Fitting a helical minibinder to type III pantothenate kinase

A glycine lies partway along a helix of type III pantothenate kinase from Bacteroidales, leaving a gap in a row of bulky hydrophobic side chains. That helix and the strands beside it form the site for a minibinder of 63 residues in three helices. Every structure and effect described here is predicted, and none comes from a binding measurement.

Target sequence: MHPGRDLLVIDAGTAITFELIEASGLYVGGNISPGLTTRFKALNFYTKRLPLVTEQEDVPLIGRHTEEAVRAGVVNGMIYEIRGYMETLRERYPDLLVFLTGGHSFYFERRLKKHTFAGLYADINLVLTGLNRILEYNVEN

Starting binder: DEELRRLLKEFQRMVKEGASKEELEKFKKKVVRAIAEYERQGKDTREIRALLAYAKIVIFLNR

Predicted starting complex, target first:
Amino acid sequence: MHPGRDLLVIDAGTAITFELIEASGLYVGGNISPGLTTRFKALNFYTKRLPLVTEQEDVPLIGRHTEEAVRAGVVNGMIYEIRGYMETLRERYPDLLVFLTGGHSFYFERRLKKHTFAGLYADINLVLTGLNRILEYNVEN
Amino acid sequence: DEELRRLLKEFQRMVKEGASKEELEKFKKKVVRAIAEYERQGKDTREIRALLAYAKIVIFLNR
């Protein structure tokens, strides 16, 4: 039986969500922010002159014209959000396992350092152990 | 409580039997709907949200 781990699950979909589960099985909570495409659509929809921008592989830190400024701001802003949550939470949870999933997961994974996400440490037994803990608590007479 | 137990057992079976990504995505949507119902009823959602997070991990492992 594998020991439990503290888990941060990041889902980069329509929204980007951050969910924290402690090794004990305790669900601490989670945060919700707009996802990549949602941020691009919001800027186009709510501001009068901003074009509808899509992601690209090459994104500068500082945009040099309007389209680049939108892309850089949205993409780098989300990278900083992901990095910030991981770095801050690892202060309290030094062995935190971080999972990045969702439709834009590969896009952000390529832009973040490799050693920051679960890989060789994650397997199906991690999930089965967690499910059994919840079941034991909820199935007892 | 009974709904949570049913969902947990269903998911546990799916994991052990190697459910497809499509089946897992469908299950994830079912859990999201159940969370919304728990909220309308004023029920604690921490355990069912943990279930949702585990479903996301299994989808990650199958990517």
């Amino acid at each position: 039986m594998h020991p439990g781990r503290d888990l941060l699950v990041i889902d980069a979909g329509t929204a980007i969500t951050f969910e924290l589960i402690e090794a004990s099985g305790l669900y601490v909570g989670g945060n919700i922010s707009p996802g990549l495409t949602t941020r691009f659509k919001a800027l186009n929809f709510y501001t009068k002159r901003l074009p509808l921008v899509t992601e690209q592989e090459d994104v500068p830190l500082i945009g040099r014209h309007t389209e680049e400024a939108v892309r850089a701001g949205v993409v780098n802003g989300m990278i900083y959000e992901i990095r910030g949550y991981m770095e801050t939470l690892r202060e309290r949870y030094p062995d935190l396992l971080v999972f990045l999933t969702g439709g834009h997961s590969f896009y952000f994974e390529r832009r973040l350092k490799k050693h920051t996400f679960a890989g060789l440490y994650a397997d199906i037994n991690l999930v089965l152990t967690g499910l059994n803990r919840i079941l034991e608590y909820n199935v007892e007479n | 409580d009974e709904e949570l137990r049913r969902l947990l057992k269903e998911f546990q079976r799916m994991v052990k039997e190697g459910a497809s990504k499509e089946e897992l995505e469908k299950f994830k949507k079912k859990v999201v709907r159940a969370i919304a119902e728990y909220e309308r009823q004023g029920k604690d959602t921490r355990e069912i949200r943990a279930l949702l997070a585990y479903a996301k991990i299994v989808i990650f492992l199958n990517r």

The binder's third helix lays Y54 against that glycine, target G130, and I57 and F60 against the strands, while its K56 forms salt bridges with target D11 and E19. The first helix adds L8, F11, Q12 and V15 along the target helix. Each round mutates the best design so far, called the parent.

Round 1 makes E47N/V58A in the third helix. Binder E47 rests on target I134 and hydrogen bonds to N138, while V58 touches target I124 and V127. Predicted affinity rises, and the double mutant becomes the parent. N47 keeps only the I134 contact and A58 just grazes V127, but binder F11 now reaches V127 and I57 reaches target L126. The smaller alanine may let its neighbours settle closer, although the two mutations cannot be credited separately.

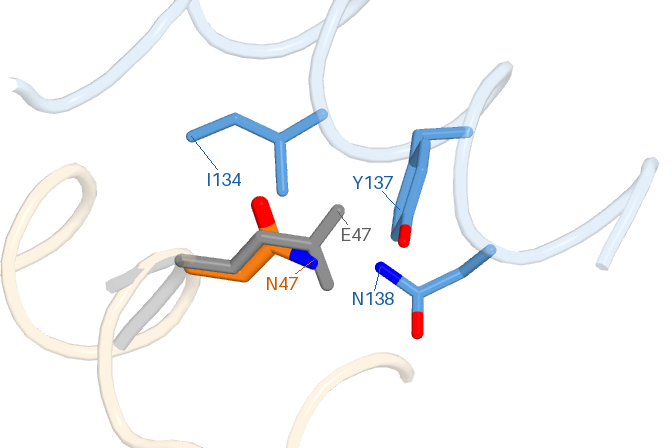
E47N beside target I134, Y137 and N138, with the old side chain in gray, the new one in orange and target residues in blue. Here and below, any dashes link polar atoms that lie close in one sampled model; the text follows the consensus of the predictions, so the two can differ.

Round 2 tries I57V, at a third-helix position that sits among target V9, F99, L126 and V127. Predicted affinity holds steady, so the parent stays. Valine keeps F99 and V127 but loses V9 and L126, which suggests that a slightly smaller hydrophobic group is enough for this patch.

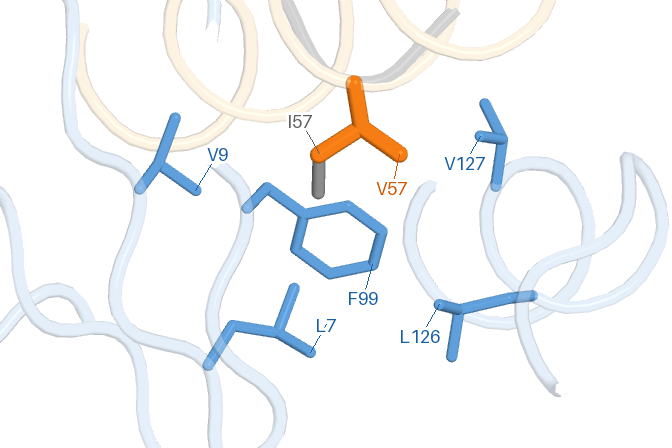
I57V among target L7, V9, F99, L126 and V127.

In round 3 the mutation is R46V, early in the third helix, where the arginine lies against Y27 in a target loop. There is little change in predicted affinity, and R46 is retained. Valine also touches Y27, so the ring seems to need only some nonpolar surface from this position, with or without a charge.

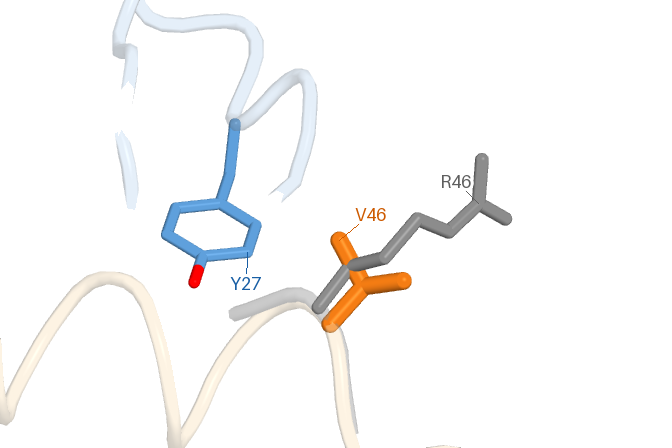
R46V next to target Y27.

Round 4 moves to the first helix with K9M, replacing a lysine that only brushes target L135. Predicted affinity stays level, and the mutation is dropped. Methionine makes fuller contact with L135, but perhaps too near the rim of the interface to matter.

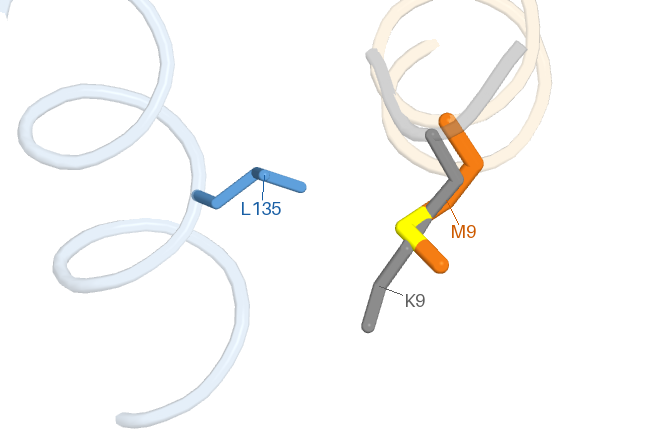
K9M next to target L135.

Two turns further along, binder K16 leans on target L128, and round 5 tests K16L. The variant matches the parent in predicted affinity and is not kept. Leucine touches the same residue, probably doing what the lysine's hydrocarbon stem already does.

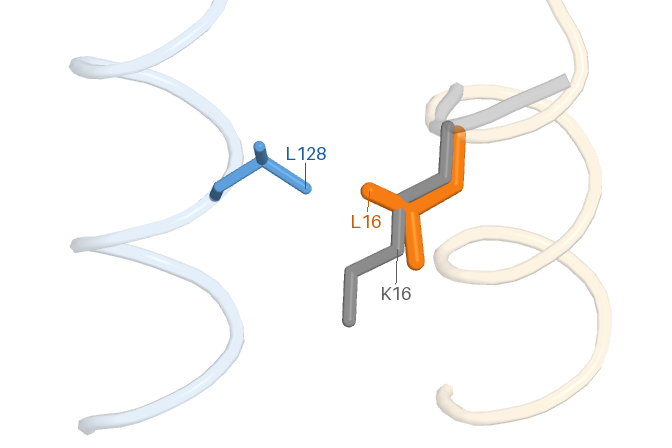
K16L beside target L128.

Round 6 combines R49K/Y54A in the third helix. R49 lies on target Y27, and Y54 spreads across target L7, I21, L126, V127, G130 and I134. Predicted affinity falls sharply, and the parent stands. K49 still meets Y27, but A54 touches only L131. The binder shifts, and its L8 and F11 lose contacts with the target helix. Removing the ring that covers the glycine is the likelier cause, though this round does not isolate it.

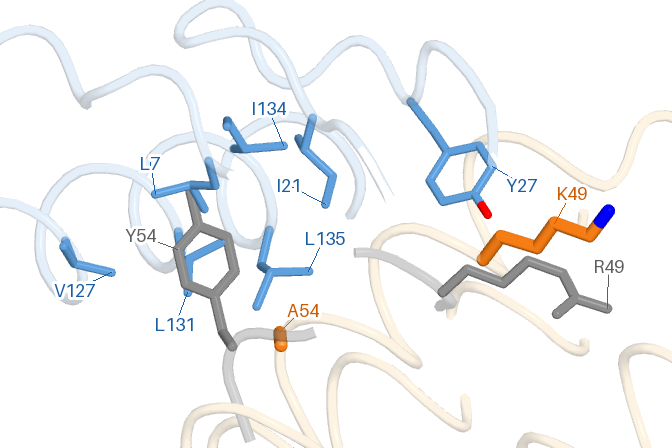
R49K/Y54A with target L7, I21, Y27, V127, L131, I134 and L135.

Round 7 introduces F60L near the end of the third helix, where the phenylalanine contacts target F99, L100, A118 and G119. Predicted affinity rises, and L60 is carried forward. Leucine touches only F99, and binder L61 picks up G119. Several contacts disappear, including the salt bridge from binder K28 to target D11 and the hydrogen bond from binder K56 to target T17. The contacts do not readily explain the gain, though the smaller side chain may seat the helix end more easily.

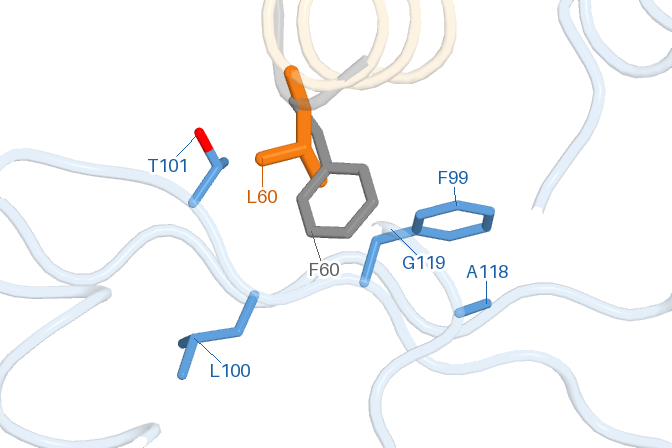
F60L with target F99, L100, T101, A118 and G119.

Round 8 changes the first and third helices together with F11M/L51R. F11 presses on target V127 and L131, and L51 lightly touches L131 and I134. The result is a steep fall in predicted affinity, and neither mutation is kept. The binder can no longer be placed reliably, so no new contacts can be read. A charge beside the hydrophobic target helix is a plausible cause, but loss of the aromatic ring may contribute.

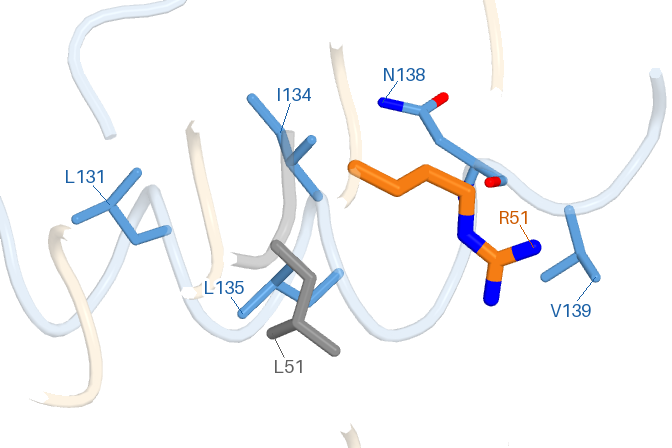
L51R with target L131, I134, L135, N138 and V139.

Round 9 makes L51M alone, at the same leucine on the fringe of target L131 and I134. Predicted affinity rises, giving a new parent. Methionine touches those residues just as lightly, but binder N47 gains a hydrogen bond to target N138 and Y54 gains contact with L131. The flexible, unbranched chain may help indirectly, by letting its neighbours fit better.

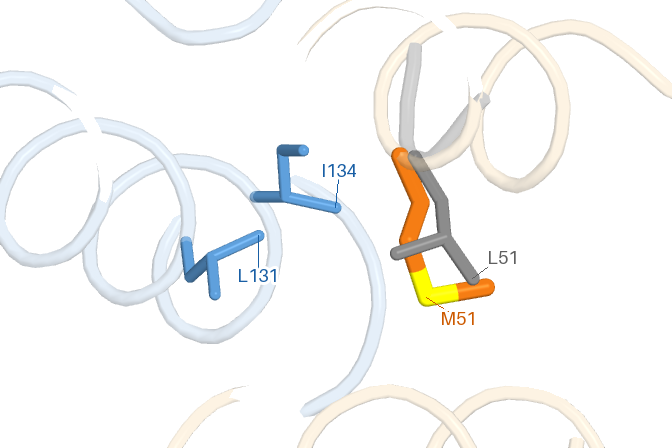
L51M near target L131 and I134.

In round 10, M51R replaces that methionine and its glancing contact with target L131 and I134. Predicted affinity falls far below that of the parent, which keeps M51. Arginine finds no stable partner on the target, and the binder adopts a different pose. Arginine here is thus damaging by itself, probably because the position is too enclosed by nonpolar groups for a charge, and it could account for round 8.

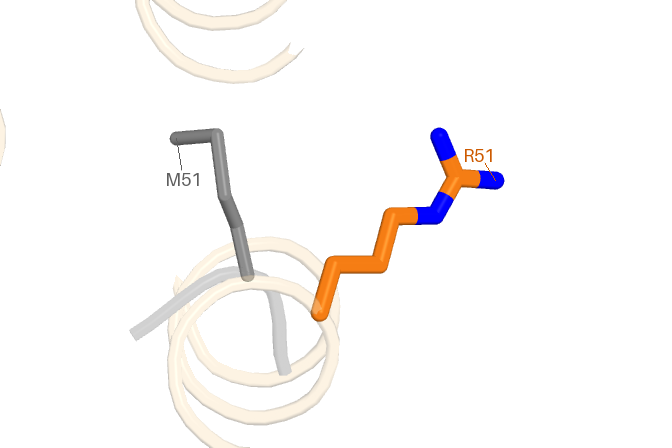
M51R, with the old binder laid onto the new pose and no target residue near enough to draw.

Round 11 lengthens an amide with N47Q. The asparagine touches target I134 and hydrogen bonds to N138. Predicted affinity is essentially unchanged, and N47 remains. Glutamine rests against N138 without the hydrogen bond, while binder R63 gains one to the backbone of target G119. Either the changes offset each other or the bond to N138 is worth little.

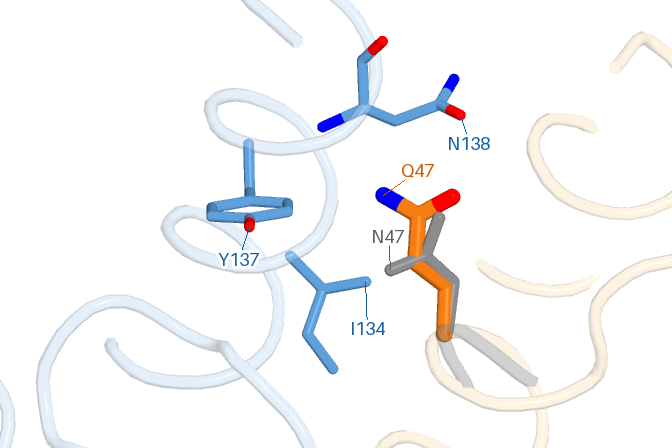
N47Q beside target I134, Y137 and N138.

Round 12 pairs V32E/M51L. V32, in the second helix, has no consistent contact with the target, and M51 skims target L131 and I134. Predicted affinity falls, so the parent is retained. L51 skims the same residues, but binder N47 loses its hydrogen bond and A58 loses target V127. This fits a reversal of round 9, although glutamate at 32 could also disturb the binder's own packing.

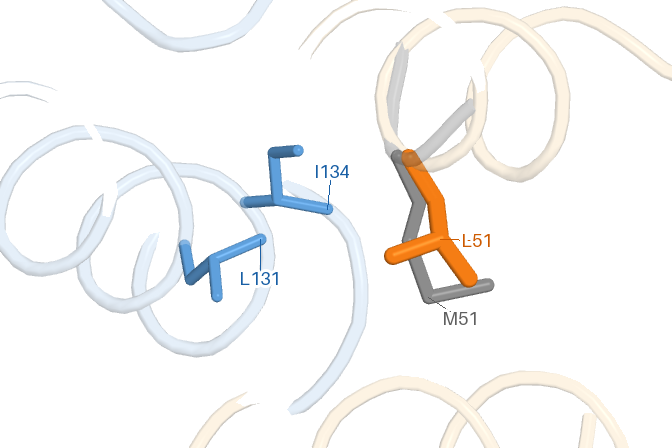
M51L near target L131 and I134.

Round 13 tests I57T, where the isoleucine now lies against target V9, F99 and V127. A large fall in predicted affinity follows, and I57 stays. No dependable binding pose emerges. Threonine is close in size and shape to the valine tolerated in round 2, so the likely problem is its hydroxyl, which would be buried on a nonpolar patch without a hydrogen-bond partner.

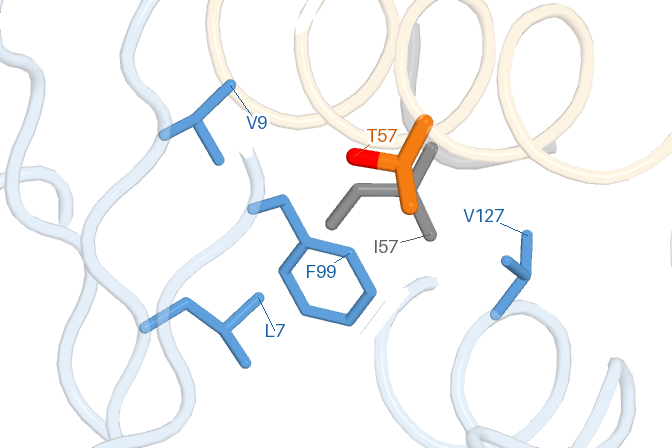
I57T, laid onto the earlier design's pose, with target L7, V9, F99 and V127.

In round 14, L60F returns phenylalanine to a position where leucine touches target F99. Predicted affinity falls steeply, and the parent keeps L60. The ring reaches F99 and G119, while binder L61 loses G119, A58 loses V127 and N47 loses its bond to N138. New contacts appear elsewhere, such as binder L4 with N138. As round 7 suggests, extra bulk here may alter how the whole helix sits.

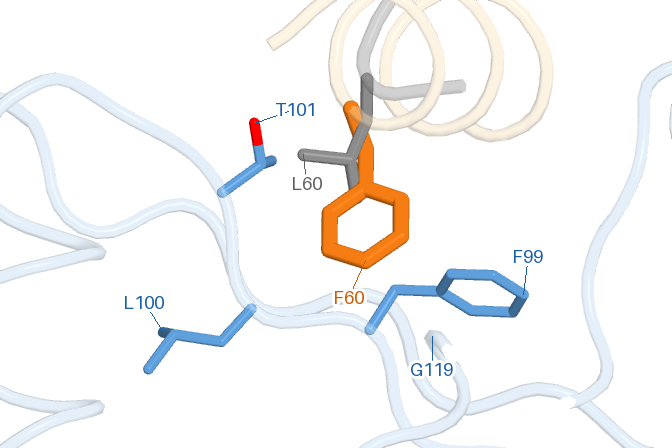
L60F with target F99, L100, T101 and G119.

Round 15 makes F11L in the first helix, at the ring that covers target V127 and L131. Predicted affinity hardly moves, and F11 is retained. Leucine keeps only L131, and binder N47 loses its hydrogen bond. Neither the ring nor that bond appears essential, which again points toward the arginine in round 8.

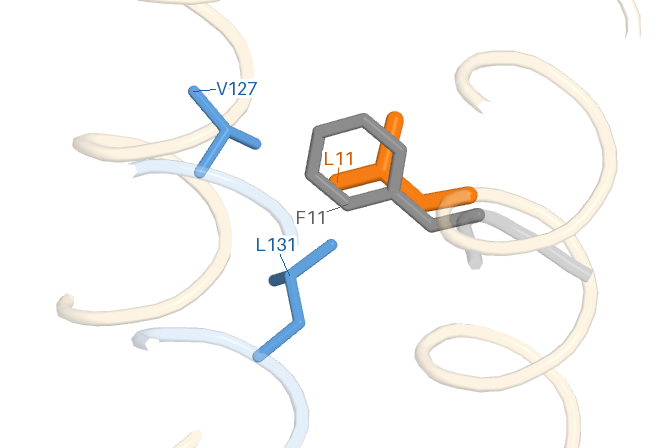
F11L beside target V127 and L131.

Round 16 combines Q12W/Y54A. Q12, in the first helix, touches target L131 and hydrogen bonds to N132, while Y54 contacts target L7, V127, G130, L131 and I134. Predicted affinity falls a long way, and both mutations are discarded. W12 lies on L128 and N132 without the hydrogen bond, A54 reaches only L131, and binder F11, K16 and A50 give up contacts. Both variants containing Y54A fare very poorly, which implicates the tyrosine, although it is never changed alone.

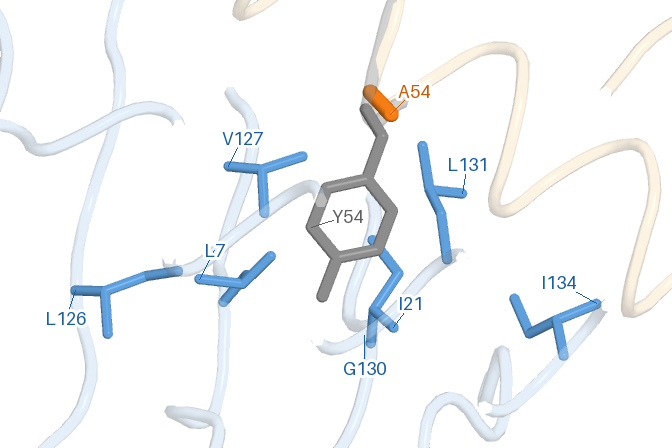
Y54A with target L7, I21, L126, V127, G130, L131 and I134.

The best design is the parent established in round 9. It carries E47N/L51M/V58A/F60L, its predicted affinity is far above that of the start, and its interface is modelled with confidence.

Final binder: DEELRRLLKEFQRMVKEGASKEELEKFKKKVVRAIAEYERQGKDTRNIRAMLAYAKIAILLNR

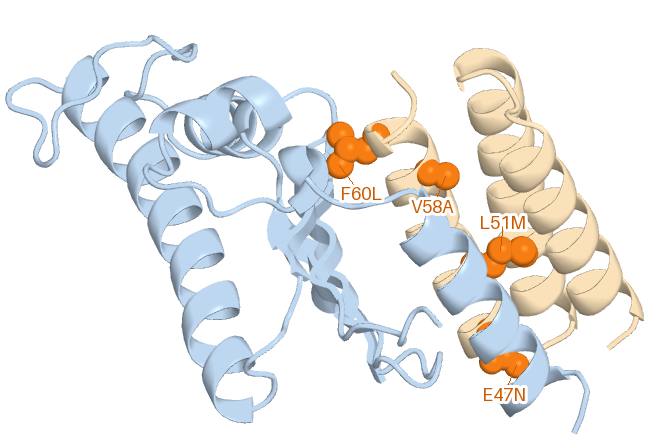
The final complex, with the target in pale blue, the binder in pale orange and side chains that differ from the start as orange spheres.

The predictions favor a binder whose third helix fills the hydrophobic surface between the target's helix and strands. Position 54 appears to need a large ring such as tyrosine over target G130, and position 57 needs a nonpolar side chain, isoleucine or valine, against F99 and V127. Around these, fit seems to count for more than bulk. Leucine is preferred to phenylalanine at 60, methionine to leucine at 51, and alanine at 58 is favored together with asparagine at 47, where glutamine also serves.

The first helix supports this core with phenylalanine or leucine at 11, against target L131. Binder K56 keeps its salt bridges to target D11 and E19, and Q12 its hydrogen bond to N132, though neither is tested on its own. The hydrophobic replacements tried at binder positions 9, 16 and 46 bring no predicted gain. The changes the predictions most disfavor are arginine at 51, a polar side chain such as threonine at 57, phenylalanine at 60 and, most likely, cutting back the tyrosine at 54.